Editing a nanobody against a pyruvoyl-dependent arginine decarboxylase

The target is a pyruvoyl-dependent arginine decarboxylase from Methanobacteriales. Its binding site centers on a beta strand that mixes acidic and hydrophobic residues, flanked by a helix and several loops. The binder is a 126-residue nanobody that lays its third binding loop, CDR3, along that strand. All structures and outcomes here are computed, not measured.

Target sequence: MKVAITSGSSEGPTRLNAFDNALLEAGIGDVNLIKVSSILPHGTKIVELPPLEPGSMVNCVLSYKISDTPGDLISAAIAAATSDEFGCVVENSAVNRKPEDVREKAISMVRYMMSVRGLEINELIVEETNHVVEECGAAVSALIYLD

Starting nanobody: EVQLLESGGGLVQPGGSLRLSCAASGFTFSKYAMSWVRQAPGKGPEWVSGISGRGGDTYYADSVQGRFTISRDNSKNTLYLQMNSLRAEDTAVYYCARSPNGSLLVYGPGSNFVSRGQGTLVTVSS

Predicted complex (target, then binder):
């Protein structure tokens, strides 16, 4: 299995438009996202996000936050851990929390999930994006299943 | 046309210090998490340190924690590694490496890096 982790943030005239614009910045705005749970198959490789065919159905783990309150700090993080067997991925998002705390919580969550399963972590990767809302803004981070 | 050019390596005595630099071009530097990876003679690559795109979060391998400091200057498109209290086992070619997007490696060997430079040799010897 190949996966990509990507992120984006943007403004828009409505909550939906801000979210759509953030997805476009992340390179995943022209596909249909299907949210799945928290497991990475055996042998998963993390690669750079390729161009995706418009209208395709794409499985993902999605972290997002939308706010129409000017001055809000919104943050969205994805943390992924691999092992010799299988791995885990989590999302975490917040309003008006330090982005580093949002990121560190995602890391802690995925470490706990690997520990409960008795899996030794080979690699742990985190991606976070944050945005200070001007009028109406969105932040997204996602793990995209490519196969 | 991603380009990463490491510099600052050389010969140093045990206990000494070096500062490595990596000049980056061909991409929006501030969007990417960066790492230092080293490869000792006859060994596989070893992740040394990583830093977020904005520079606020840093992570270190256990072998270098407390001795090495990663930093970046996004206005100069430059990544740095300050190496203090150098030991013979720090002898390696040091590579600047770019993660996929803003994904920061916080643990592990870095098998998912998309680009790295040619490297700069650090030799720690009496």

Numbering is sequential along each chain, not by an antibody scheme. Residues belong to the binder unless identified as the target's.

Round 1 makes the edit S103K in CDR3, where Ser103 hydrogen bonds to target Glu127 through both backbone and side chain. Predicted affinity after the edit stands below that of the starting design, which is retained. Lysine forms a salt bridge with target Glu127 and rests against target Ile5, but the hydrogen bonds disappear, and Asn112 loses its packing against target Ile46. A new charge pair may not repay the cost of ordering a long, flexible side chain.

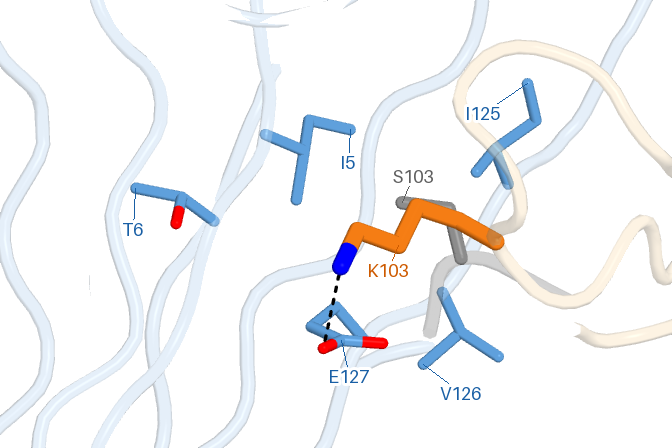
S103K beside target Ile5 and Glu127, with the old side chain in gray, the new one in orange and target residues in blue. Dashes in these pictures mark polar contacts in a single prediction; the discussion ignores those that don't recur across predictions.

Round 2 tries G108S at a CDR3 glycine that only grazes target Asn122 and Glu123. With serine introduced, the predicted verdict is impaired binding, and the edit is dropped. The complex cannot be modelled reliably, so there are no trustworthy contacts to explain the result.

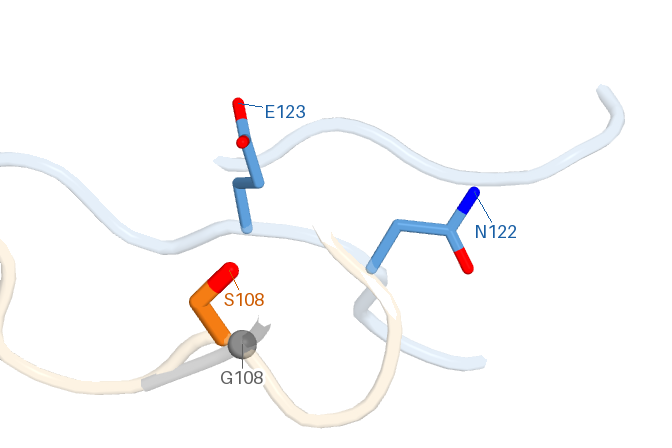
G108S near target Asn122 and Glu123.

Round 3 combines G102N, S103A and L105Y in CDR3. Gly102 brushes target Val126 and Glu127, Ser103 bonds to target Glu127, and Leu105 leans on target Glu123. The combination appears to improve modelled binding and becomes the best design so far. Asn102 and Ala103 make only light contact, while Tyr105 spans target Glu123 and Ile125, and Val106 gains contact with target Val126. Broader coverage of the strand plausibly outweighs the lost serine bonds, although no single edit can be credited.

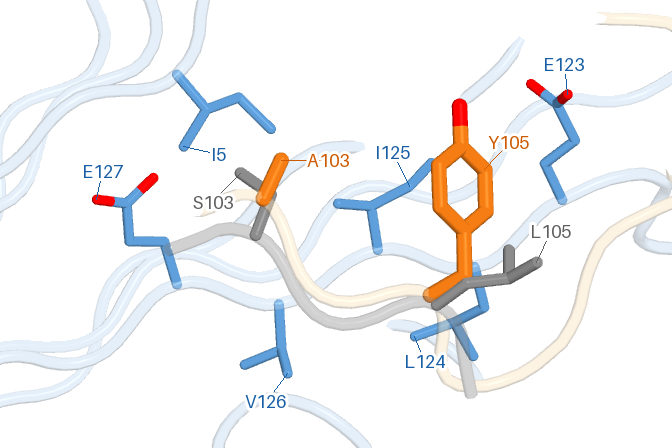
S103A and L105Y along the target strand from Glu123 to Glu127.

Round 4 pairs N101G with P109R, both in CDR3. Asn101 hydrogen bonds to the backbone of target Leu49, and Pro109 sits against target Glu123. The predicted call is enhanced binding, and both edits are carried forward. Gly101 gives up the bond, but Arg109 makes a salt bridge with target Glu120 and hydrogen bonds to target Asn122, including backbone to backbone. Arginine seems well suited to this acidic end of the site, though the glycine may also contribute.

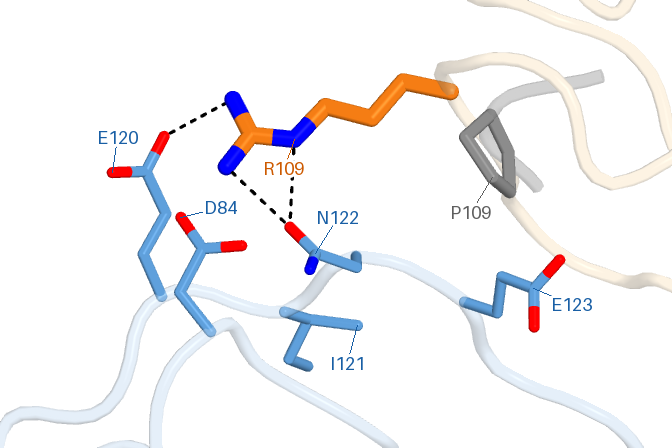
P109R among target Asp84, Glu120, Asn122 and Glu123.

Round 5 makes G108Y, replacing the glycine that skims target Asn122 and Glu123. In a word, the prediction is neutral, and the best design so far stays as it is. Tyr108 lies against target Glu123 and Ala103 settles onto target Ile5 and Ile125, while Leu104 loses its packing with target Val126. There is evidently room for a ring, but the gains and losses may cancel.

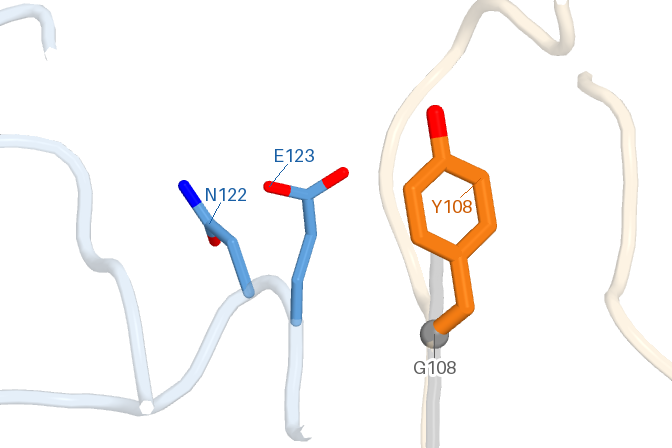
G108Y near target Asn122 and Glu123.

Round 6 brings together D57P, G101L and N112D. In CDR2, Asp57 forms a salt bridge with target Arg103 on the helix, while lying near the like charge of target Glu128. In CDR3, Gly101 grazes target Glu48 and Asn112 rests on target Glu123. The predicted consequence for complex formation is a large loss, so none is kept. Pro57 still touches target Arg103 but cannot pair with its charge, and Leu101 and Asp112 make little contact. The missing salt bridge and a new negative charge beside target Glu123 are both plausible causes.

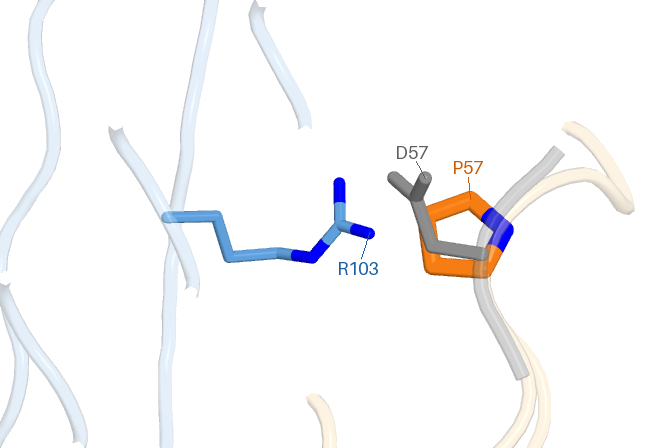
D57P beside target Arg103.

Round 7 tries L104V. Leu104 in CDR3 lies against target Val126, and their backbones hydrogen bond. Predicted affinity stands about level with that of the best design so far, and leucine stays. Valine preserves the backbone bond but loses the packing, with small shifts elsewhere. This suggests that the backbone matters more here than the exact hydrophobic side chain.

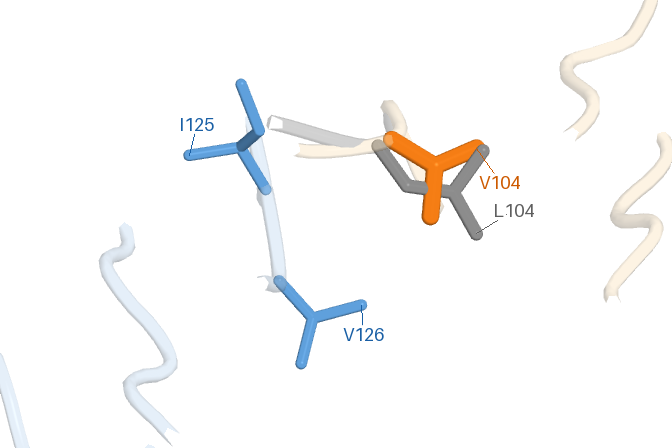
L104V beside target Ile125 and Val126.

Round 8 combines Y32H, N102Y and Y107F. Tyr32 in CDR1 touches and hydrogen bonds to target Glu48. In CDR3, Asn102 has little contact, while Tyr107 covers target Ile121 and Asn122 and pairs its backbone with target Leu124. With these edits in place, the expected verdict is impairment, and they are set aside. Phe107 preserves the tyrosine's contacts and Tyr102 reaches target Glu127, but His32 hardly engages target Glu48. That loss is the most visible suspect, although it is not tested alone.

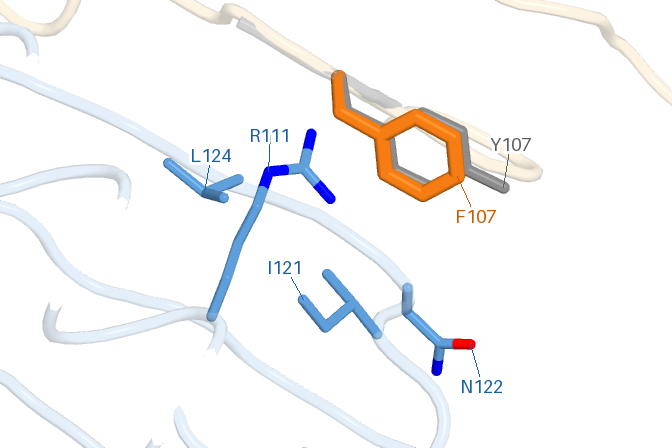
Y107F among target Arg111, Ile121, Asn122 and Leu124.

Round 9 makes Y105M and V106M. Tyr105 covers target Glu123 and Ile125, while Val106 nestles between strand and helix against target Ile107, Leu124 and Val126. The pair appears to impair modelled binding severely and is discarded. Met106 keeps the same partners and the backbone bond to target Leu124, but Met105 only skims the strand, and Pro100 loses its packing with target Val47. Losing the flat ring may be costly, and methionine may also fit less neatly than compact valine.

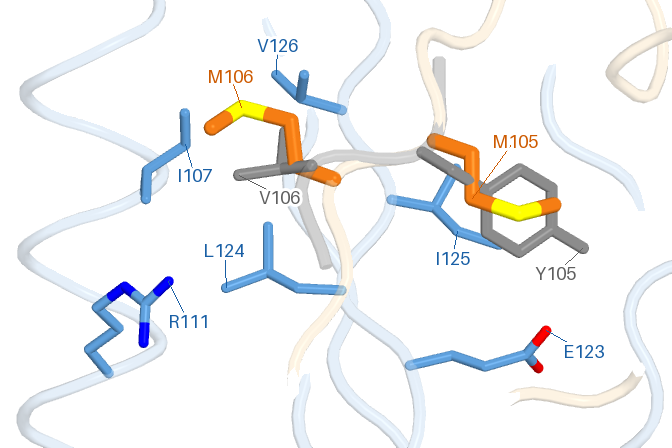
Y105M and V106M with target Ile107 and the target strand from Glu123 to Val126.

Round 10 applies G108S to the best design so far, where Gly108 still only brushes target Asn122 and Glu123. The predicted call is enhanced binding, and the edit is carried forward. Serine touches those residues just as lightly, so contacts do not explain the gain. It may steady the loop as remodelled in rounds 3 and 4, which no longer has a proline next door. The same edit fared worse in round 2, a reminder that an outcome depends on the surrounding sequence.

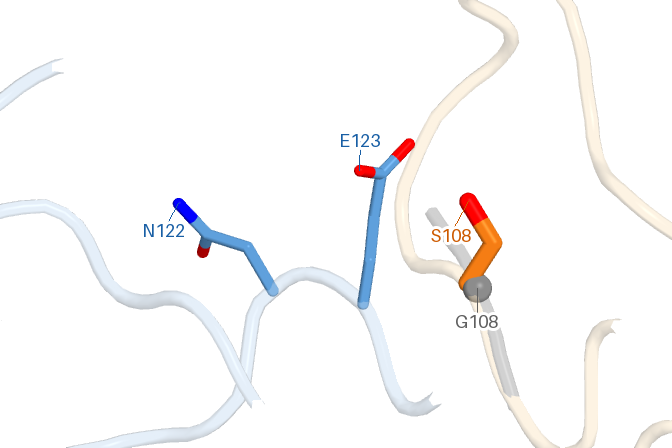
G108S beside target Asn122 and Glu123.

Round 11 pairs P100K with Y107V. Pro100 in CDR3 rests on the target loop formed by Ile46, Val47 and Glu48, and Tyr107 covers target Ile121 and Asn122. Put briefly, predicted binding is far worse, and neither edit is kept. Lys100 hydrogen bonds to the backbone of target Ile46 but no longer lies against target Glu48. Val107 holds on to target Leu124 but loses the ring's other contacts. Shorter reach at 107 and lost proline rigidity at 100 could both contribute.

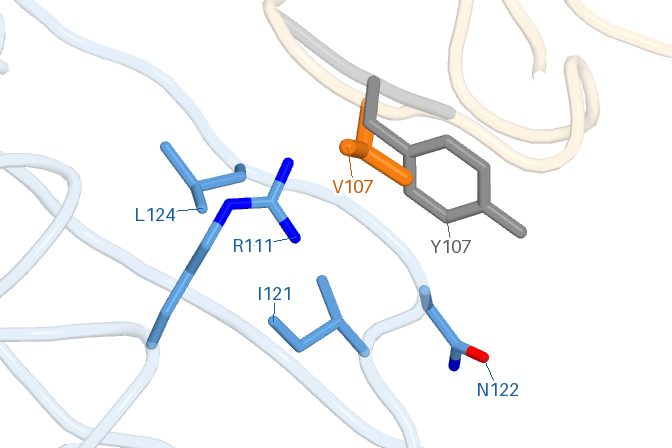
Y107V among target Arg111, Ile121, Asn122 and Leu124.

Round 12 tries Y32R, replacing the tyrosine that touches and hydrogen bonds to target Glu48. The computed consequence for complex formation is a large loss, so tyrosine stays. Arg32 forms a salt bridge with target Glu48, but Arg98 loses its own bridge to that residue and Pro100 loses its packing there. The arginines probably compete for the same carboxylate, so an attractive new pair displaces a better arrangement.

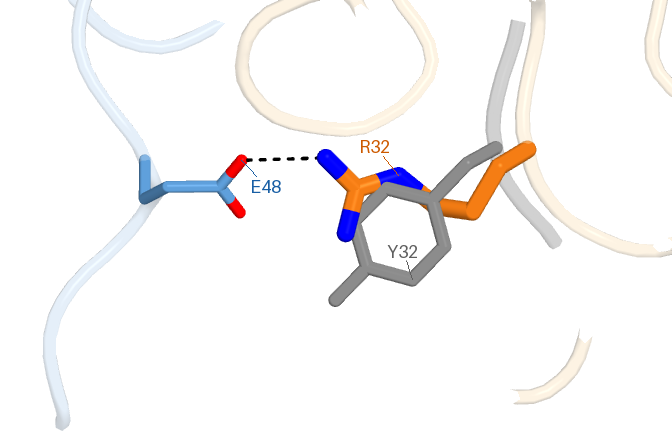
Y32R beside target Glu48.

Round 13 makes R109Y. Arg109 now forms salt bridges with target Asp84 and Glu120, besides bonding to target Asn122. Predicted affinity after the edit stands below that of the best design so far, and arginine is retained. Tyrosine keeps only the backbone bond to target Asn122. Because this edit comes alone, it is good evidence that arginine's charge and side-chain contacts add something beyond backbone pairing.

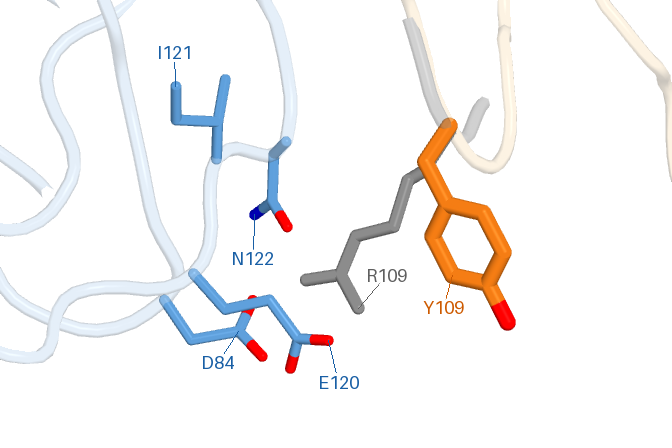
R109Y among target Asp84, Glu120 and Asn122.

Round 14 combines Y32R, R98G and Y105W. Tyr32 and Arg98, at the base of CDR3, both hold target Glu48, and Tyr105 covers target Glu123 and Ile125. With all three introduced, the predicted verdict is severe impairment, and they are dropped. Trp105 keeps the packing and adds a hydrogen bond to target Glu123. Arg32 pairs with target Glu48 and Lys31 with target Glu25, but Gly98 makes no lasting contact. Since Y32R was very damaging alone, the result says little about tryptophan.

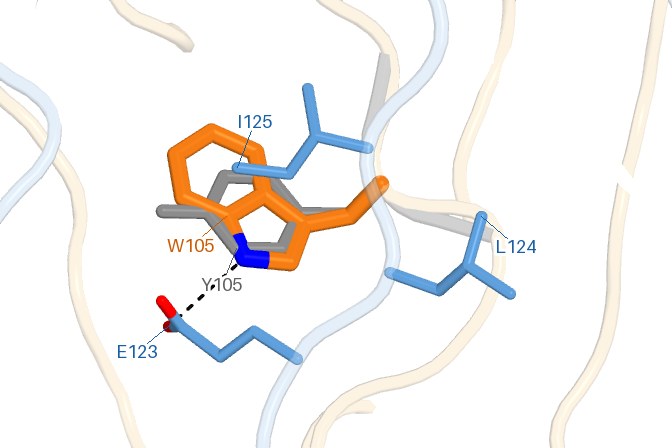
Y105W beside target Glu123, Leu124 and Ile125.

Round 15 tries Y59F in CDR2. Tyr59 hydrogen bonds to target Arg103 and Glu104 and lies against target Glu104 and Ile107, all on the helix. The edit appears to impair modelled binding and is not kept. Phenylalanine contacts target Arg103 and Ile107, but the hydrogen bonds are gone. The residues differ only by a hydroxyl, which probably anchors the ring to this charged patch.

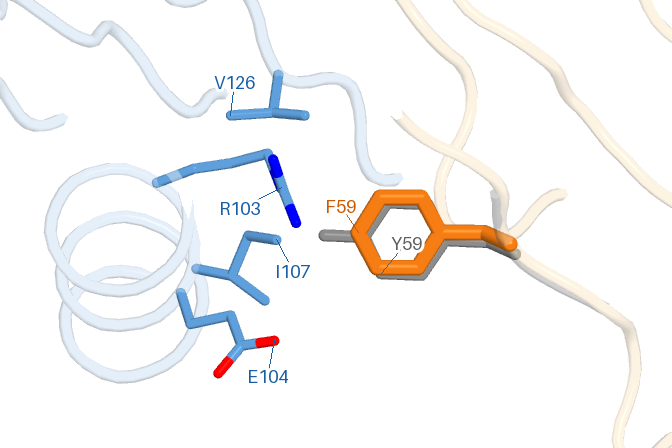
Y59F beside target Arg103, Glu104 and Ile107.

Round 16 pairs D57Y with N112G. Asp57 has its salt bridge with target Arg103, and Asn112 hydrogen bonds to target Glu123. The predicted call is greatly reduced binding, and both edits are discarded. The nanobody docks differently, with Tyr57 against target Gly71 and Val132, while Gly112 has no stable partner. Removing polar anchors from separate parts of the interface may undermine the original orientation, though their shares cannot be separated.

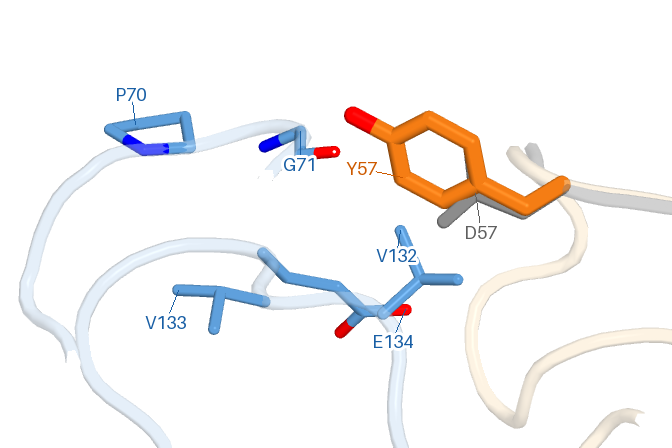
D57Y near target Gly71 and Val132, with the old binder laid onto the new pose.

Round 17 combines L104I, R109P and N112S. Leu104 lies on target Val126, Arg109 engages target Asp84, Glu120 and Asn122, and Asn112 bonds to target Glu123. In short, predicted binding is far worse, and the best design so far is unchanged. Ile104 and Ser112 preserve their predecessors' contacts, but Pro109 loses the salt bridges and hydrogen bonds, and Tyr107 slips off target Ile121. Proline has neither a charge nor a backbone NH, making it the likeliest cause, though the other edits are not cleared.

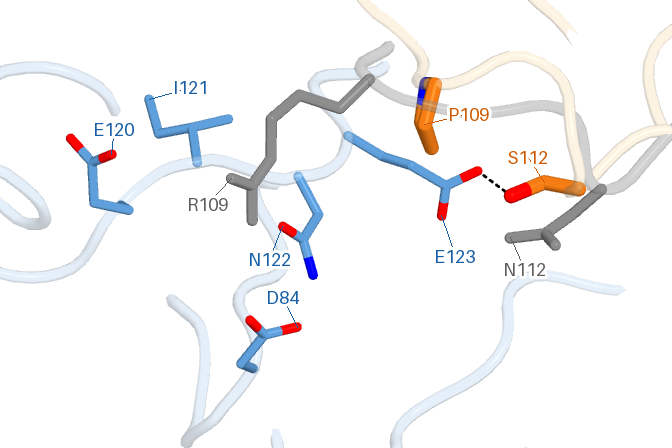
R109P and N112S with target Asp84, Glu120, Asn122 and Glu123.

Round 18 makes V106Y at the valine tucked among target Ile107, Leu124 and Val126. The predicted consequence for complex formation is a large loss, and valine stays. Tyrosine remains bonded to and packed against target Leu124 but loses the other packing partners, while Tyr59 lets go of target Glu104. The ring is probably too bulky for the space between strand and helix and disturbs its neighbors.

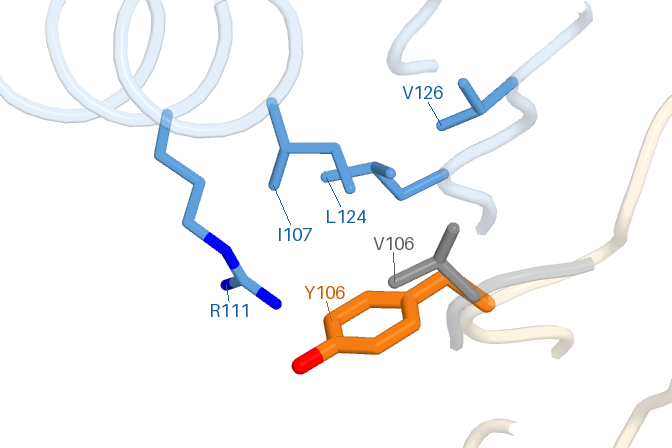
V106Y among target Ile107, Arg111, Leu124 and Val126.

The best design overall comes from round 10. It carries N101G, G102N, S103A, L105Y, G108S and P109R. Its interface is modelled with confidence, and it is predicted to bind far better than the starting nanobody.

Final nanobody: EVQLLESGGGLVQPGGSLRLSCAASGFTFSKYAMSWVRQAPGKGPEWVSGISGRGGDTYYADSVQGRFTISRDNSKNTLYLQMNSLRAEDTAVYYCARSPGNALYVYSRGSNFVSRGQGTLVTVSS

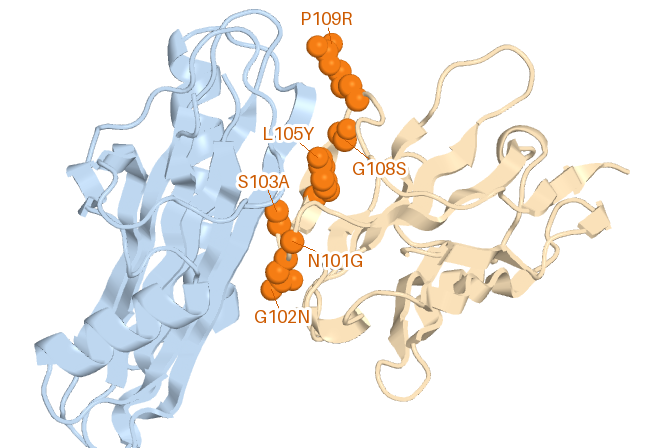
The final complex, with the target in pale blue, the binder in pale orange and side chains that differ from the start as orange spheres.

Against this target, the predictions favor a CDR3 whose backbone pairs with the strand, using positions 104, 106, 107 and 109 to meet target Val126, Leu124 and Asn122. Along that stretch they favor compact valine at 106 and arginine at 109, within reach of target Asp84 and Glu120. Aromatic rings at 105 and 107 also seem preferred, though that evidence comes from combined edits. Position 104 accepts leucine or valine, and serine at 108 is favored only in the remodelled loop.

Around this core, the predictions favor keeping Tyr32, Arg98 and Pro100 at target Glu48, and Tyr59 with its hydroxyl against the helix. Less directly, they support Asp57 opposite target Arg103 and a neutral hydrogen-bonding residue at 112. They argue against a bulky ring at 106, lysine at 103, an uncharged residue at 109 and arginine at 32. Although the site is acidic, added positive charge seems to help only where it finds a free partner without disrupting bonds already in place.